# A nanobody against the Arabidopsis F-box protein At1g48060

One loop arginine stands out in this site on At1g48060, an F-box protein from Arabidopsis thaliana. The starting nanobody meets it with a salt bridge, a backbone hydrogen bond and hydrophobic side chains. The structures are computed rather than measured, and every effect on binding is likewise a judgment drawn from a predicted interface.

Target sequence: MKPQEEEEKNENMARKRSKSSSSLSIPLDIATDIFLRLPAKSVVRFSCVAKHWSSITTAPYFTNSFETRPNLLFFFKEADRFFVVTVPKPNRRPNESVSHTSSQILDSYQTPYPKHSCFTIKTESVHGLICFQRGTKPIVWNPTMRKFKPLRKPDKSWESLTVFLGYDPLERTHKVVAMPCDKASDECRILTLGSADQESWRTVKTNYKHHPSRGNRKNNYGPCRCINGVLYYLAEIDRHRLIGKFAFLGHSNVKNSLPMWVLEGEKKGEWSTYNFLPLSHYDRRLEFHFKLIGITNDGELIYVPNTVFKTFEVIYIDPIRKTFSLVKYEGVADKGFRQRNGLGEDKPLRGIQYSPNHVETLLSL

Starting nanobody: DVQLVESGGGLVQPGGSLRLSCVASGFTFDSYSMGWVRQAPGKGLEWVSDISYSGDTAYAESVKGRFAISRDNAKNTLYLQMNRLKPEDTAVYYCAAEIEITWSNEYEFDYAGQGTQVTVSS

Numbering is sequential along each chain, with no antibody scheme. The arginine is target Arg350, contacted by binder Trp47, Asp50, Ile99 and Ile101. Binder Trp103, in the third antigen-binding loop, sits in an aromatic pocket that includes target strand residues Phe75, Phe76 and Phe82. The target also offers Phe309 on a loop, and Phe288 and His289 on a helix.

## Candidate 1

The swaps are tyrosine 32 to glutamate, tyrosine 53 to leucine, glutamate 98 to isoleucine and tryptophan 103 to methionine. Binder Tyr32 rests on target Phe288, Tyr53 lies against target Leu286 and His289, Glu98 hydrogen-bonds to target Asn306, and Trp103 fills the aromatic pocket.

The candidate ranks worse than the start, which remains the working design. Its placement is too uncertain to assign contacts. Losing the aromatic rings plausibly costs packing, but no swap is isolated.

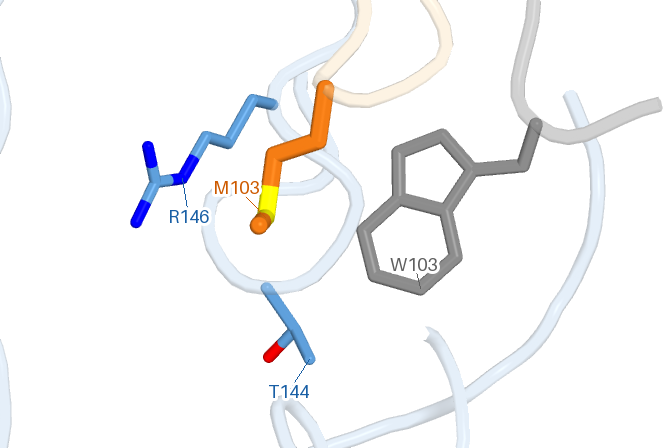
Tryptophan 103 to methionine, with the old binder overlaid on the new pose, the old side chain gray, the new one orange, and target Thr144 and Arg146 blue. Throughout, dashed lines are the polar contacts of just the one model drawn; the text counts only contacts that most of the models share.

## Candidate 2

This candidate changes threonine 28 to isoleucine, alanine 58 to glycine, glutamate 61 to aspartate, serine 104 to aspartate and tyrosine 107 to tryptophan. Binder Ala58 sits against target Phe309 and Pro348, and Ser104 grazes target Cys118. The others make no consistent contact.

It is expected to be a stronger binder, and all five swaps enter the working design. Binder Trp107 now lies against target Arg350. Gly58 makes only light contact, while its neighbour Tyr59 gains a backbone-to-backbone hydrogen bond with target Asp346. Binder Ser33 loses target Phe309. The broad indole may cover the arginine well, and glycine may let the backbones approach, though the credit belongs to the set.

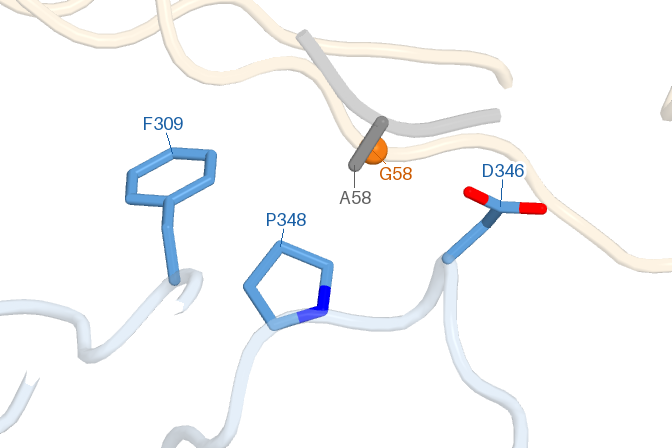
Alanine 58 to glycine, with target Phe309, Asp346 and Pro348.

## Candidate 3

Here the swaps are isoleucine 28 to threonine and threonine 102 to valine. Binder Ile28 brushes target Arg284, and Thr102 has no regular target partner.

The result is a far poorer predicted binder with no reliable placement, and neither swap is kept. The old contacts do not explain this. Valine has threonine's shape without its hydroxyl, so one possibility is that the hydroxyl supports the loop carrying Trp103.

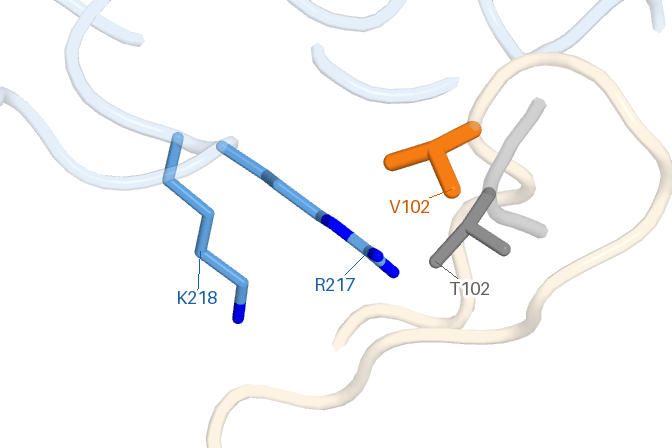
Threonine 102 to valine, with target Arg217 and Lys218.

## Candidate 4

The set comprises isoleucine 28 to glutamine, serine 31 to glutamine, tyrosine 53 to glutamine, aspartate 56 to valine and isoleucine 101 to tyrosine. In that order, the old residues touch target Arg284 (lightly), Phe288, Leu286 with His289, Phe309 and Arg350.

Together the swaps are predicted to be severely damaging, and they are dropped. No dependable pose emerges. Larger side chains at binder positions 31 and 101 may crowd existing contacts while position 53 loses its ring, but these effects cannot be separated.

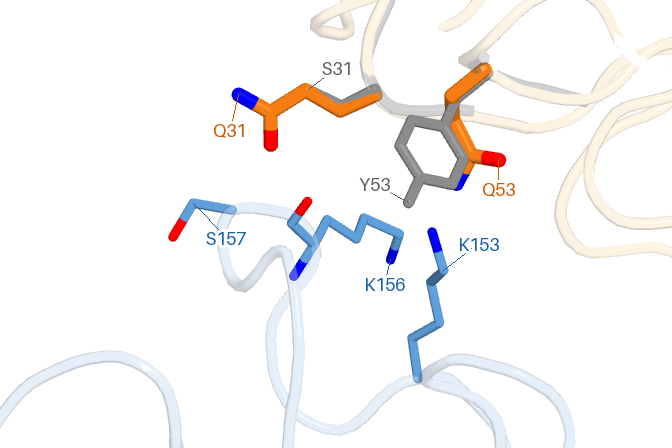
Serine 31 to glutamine and tyrosine 53 to glutamine, with the old binder overlaid on the new pose beside target Lys153, Lys156 and Ser157.

## Candidate 5

The swaps are aspartate 56 to leucine, glutamate 98 to histidine, tryptophan 103 to arginine and asparagine 105 to glutamate. Binder Asp56 contacts target Phe309, Glu98 bonds to target Asn306, Trp103 occupies the pocket, and Asn105 skims target Lys77.

This candidate ranks far worse, so the working design stands. Its position on the target is unresolved. A positive arginine probably fits poorly among phenylalanines and beside a lysine. That agrees with candidate 1 in suggesting a need for tryptophan, although both include other swaps.

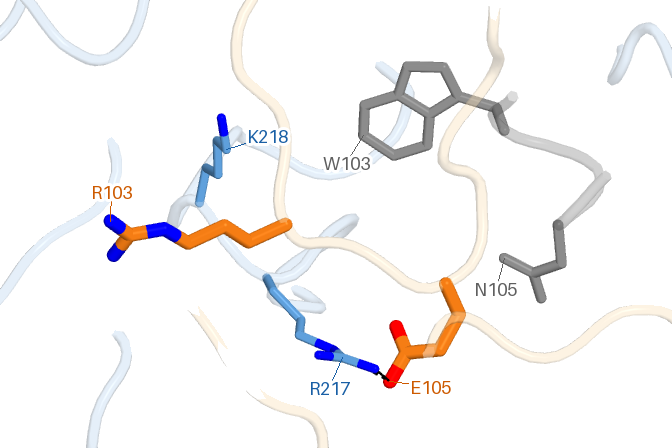
Tryptophan 103 to arginine and asparagine 105 to glutamate, with the old binder overlaid on the new pose beside target Arg217 and Lys218.

## Candidate 6

This set changes isoleucine 28 to threonine, serine 54 to tyrosine, glutamate 98 to glutamine, aspartate 104 to glutamate and asparagine 105 to glycine. Binder Glu98 bonds to target Asn306, while Ile28 and Asn105 graze target Arg284 and Lys77, respectively. Ser54 and Asp104 lack lasting contacts.

The combination is predicted to be advantageous and becomes the working design. Binder Gln98 bonds to the backbone of target Phe288, Tyr54 brushes target His289 and Phe309, and Glu104 just reaches target Thr120. The unchanged binder Glu100 trades its bond to target Gly351 for bonds to Thr307 and contact with Asn306. This rearranged polar network may contribute. Since Thr28 returns here, Val102 becomes the likelier cause of candidate 3's decline.

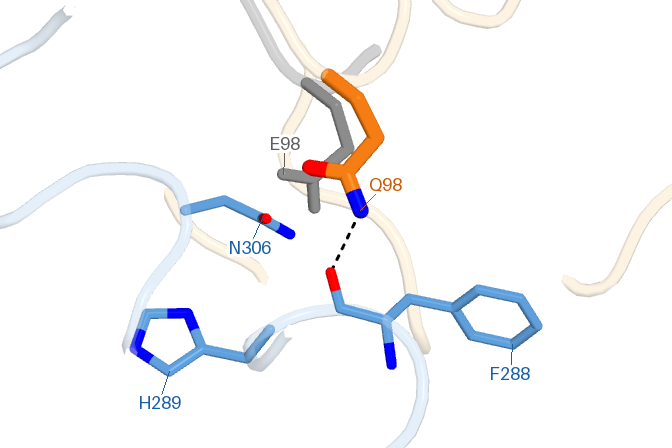
Glutamate 98 to glutamine, with target Phe288, His289 and Asn306.

## Candidate 7

The swaps are glutamine 98 to histidine and glutamate 108 to glutamine. Binder Gln98 bonds to the backbone of target Phe288, and Glu108 lightly contacts target Arg217 and Lys218.

The pair ranks about level with the working design and is not adopted. His98 keeps the bond and adds packing against Phe288, while Gln108 settles against Lys218. Binder Glu100 loses its bonds to target Thr307, so gains and losses may cancel.

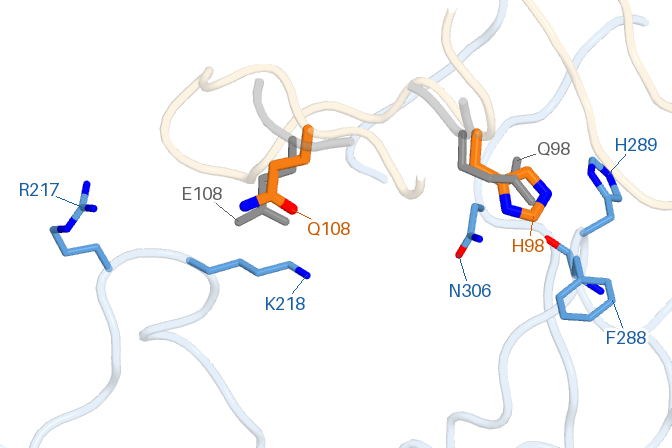
Glutamine 98 to histidine and glutamate 108 to glutamine, with target Arg217, Lys218, Phe288, His289 and Asn306.

## Candidate 8

Glutamate 108 to glutamine now comes alone, removing a negative charge at the fringe of target Arg217 and Lys218.

The swap is predicted to be tolerated, with no clear gain, and Glu108 stays. Gln108 makes only glancing contact with Lys218. The charge seems to matter little, perhaps because water screens such peripheral pairs.

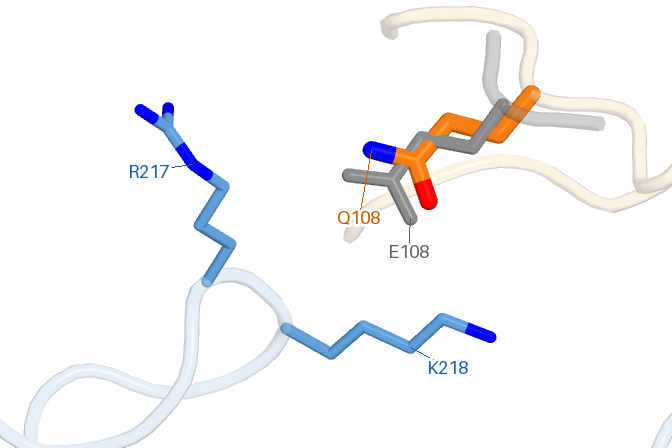
Glutamate 108 to glutamine, with target Arg217 and Lys218.

## Candidate 9

This candidate pairs aspartate 50 to glutamate with tyrosine 54 to serine. Binder Asp50 forms a salt bridge with target Arg350 and touches Phe309. Binder Tyr54 brushes target His289 and Phe309.

A slightly weaker binder is expected, and both swaps are set aside. Glu50 preserves the aspartate's contacts, and Ser54 grazes target Arg285, but binder Ile99 and Glu100 lose their bonds to target Thr307. The longer acid may shift the fit, or the missing ring may cost some packing.

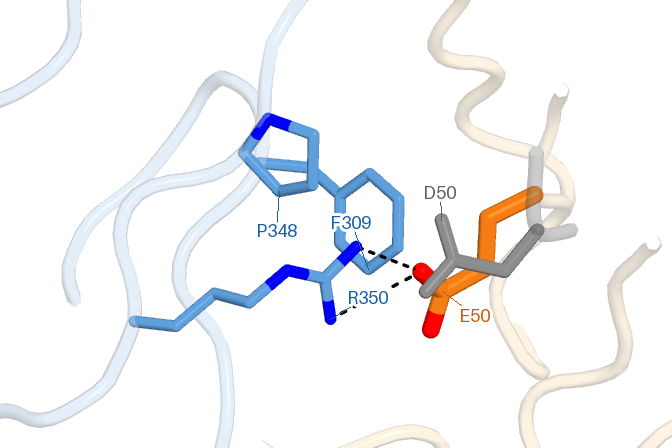
Aspartate 50 to glutamate, with target Phe309, Pro348 and Arg350.

## Candidate 10

The single swap is serine 52 to methionine, at a binder position lying against target Phe309.

It gives a slightly better predicted binder, and Met52 joins the working design. Methionine reaches target Thr307 as well as Phe309, so its flexible, nonpolar chain probably fills space that serine leaves open. Binder Glu100 gains contact with target Arg350 and a bond to the Gly351 backbone. Meanwhile binder Asp50 loses its packing against target Phe309, and Gln98 and Ile99 lose bonds to target Phe288 and Thr307, which may limit the benefit.

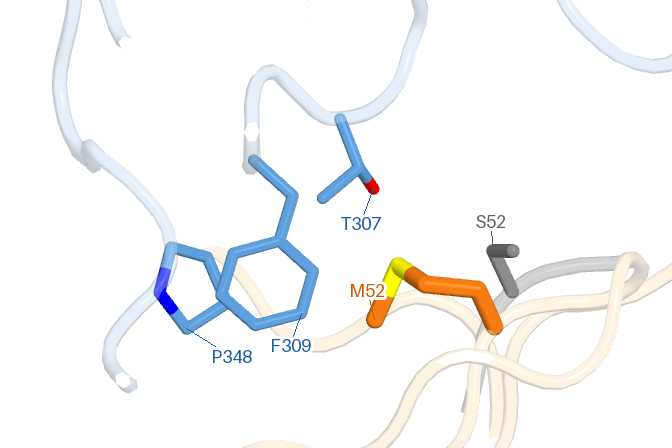
Serine 52 to methionine, with target Thr307, Phe309 and Pro348.

## Candidate 11

Threonine 57 to phenylalanine enlarges a binder residue that only skims target Phe309.

The ranking is essentially unchanged, and Thr57 is retained. The new ring merely brushes target Phe309 and Lys310, while contacts elsewhere come and go. This position seems too peripheral for extra hydrophobic surface to help.

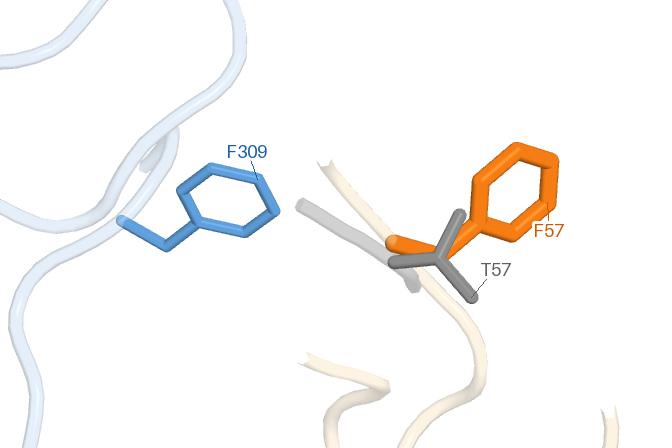
Threonine 57 to phenylalanine, with target Phe309.

## Candidate 12

The swaps are methionine 52 to serine, tyrosine 54 to serine and glutamate 100 to glutamine. Binder Met52 covers target Thr307 and Phe309, and Tyr54 grazes the latter. Binder Glu100 contacts target Arg350 and bonds to the Gly351 backbone.

The candidate ranks slightly worse and is not kept. Ser52 retains only Phe309, Ser54 has no consistent partner, and Gln100 turns to target Asn306 and Thr307. Undoing the methionine's small gain could be enough to explain this, leaving the other swaps' effects uncertain.

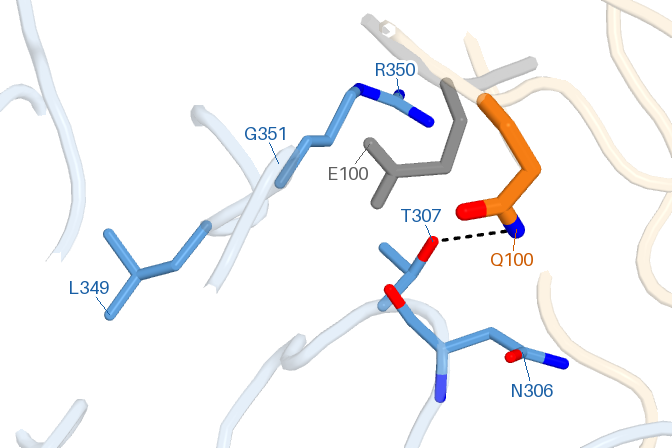
Glutamate 100 to glutamine, with target Asn306, Thr307, Leu349, Arg350 and Gly351.

## Candidate 13

Glutamate 104 to tryptophan changes the neighbour of binder Trp103. The glutamate only just reaches target Thr120.

This swap alone is predicted to be severely damaging, and Glu104 stays. The nanobody can no longer be placed with confidence. Losing so faint a contact hardly explains that. Since serine, aspartate and glutamate are all accommodated here, a bulky hydrophobic ring may disturb how the loop enters the pocket.

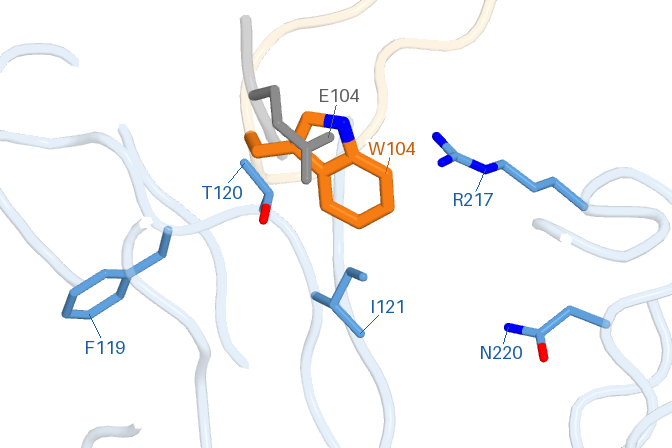
Glutamate 104 to tryptophan, with target Phe119, Thr120, Ile121, Arg217 and Asn220.

## Candidate 14

The swaps are methionine 52 to serine, tyrosine 54 to arginine and glutamate 108 to threonine. Binder Met52 rests on target Thr307 and Phe309, Tyr54 brushes that same phenylalanine, and Glu108 skims target Arg217 and Lys218.

Predicted binding is about the same, so the working design is unchanged. Ser52 keeps only Phe309 and Thr108 has no regular contact, but Arg54 forms a salt bridge with target Glu313. That pairing may offset the loss of methionine.

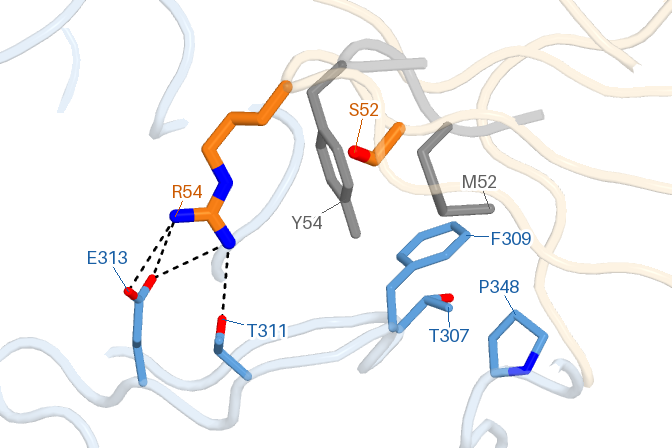
Methionine 52 to serine and tyrosine 54 to arginine, with target Thr307, Phe309, Thr311, Glu313 and Pro348.

## The resulting design and the target's preferences

Candidate 10 is the best overall, differing from the start by Met52, Tyr54, Gly58, Asp61, Gln98, Glu104, Gly105 and Trp107. It ranks far better than the start, and its predicted interface is moderately confident.

Final nanobody: DVQLVESGGGLVQPGGSLRLSCVASGFTFDSYSMGWVRQAPGKGLEWVSDIMYYGDTGYADSVKGRFAISRDNAKNTLYLQMNRLKPEDTAVYYCAAQIEITWEGEWEFDYAGQGTQVTVSS

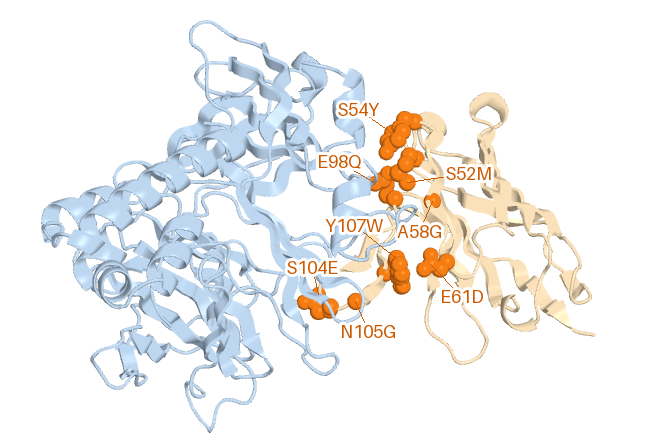
The final complex, with the target pale blue, the binder pale orange and side chains that differ from the start as orange spheres.

The predictions favor tryptophan at binder position 103, in the pocket of target Phe75, Phe76 and Phe82. Around target Arg350 they favor an acid, binder Asp50, with packing from Trp47, Glu100, Ile101 and Trp107. A flexible nonpolar side chain at binder position 52 suits target Thr307 and Phe309, and is the only gain traced to a single swap.

At the edges, the favored design sets binder Ser31 and Tyr53 against target Phe288 and His289. It also pairs binder Asp61 and Lys64 with the opposite charges of target Lys347 and Asp346. Binder positions 57 and 108 appear permissive.

The predictions argue against tryptophan at binder position 104, where polar residues fit. With less certainty, because the swaps come in groups, they also discourage replacing Trp103, removing the hydroxyl of Thr102 or stripping aromatic side chains from the contact with the target helix.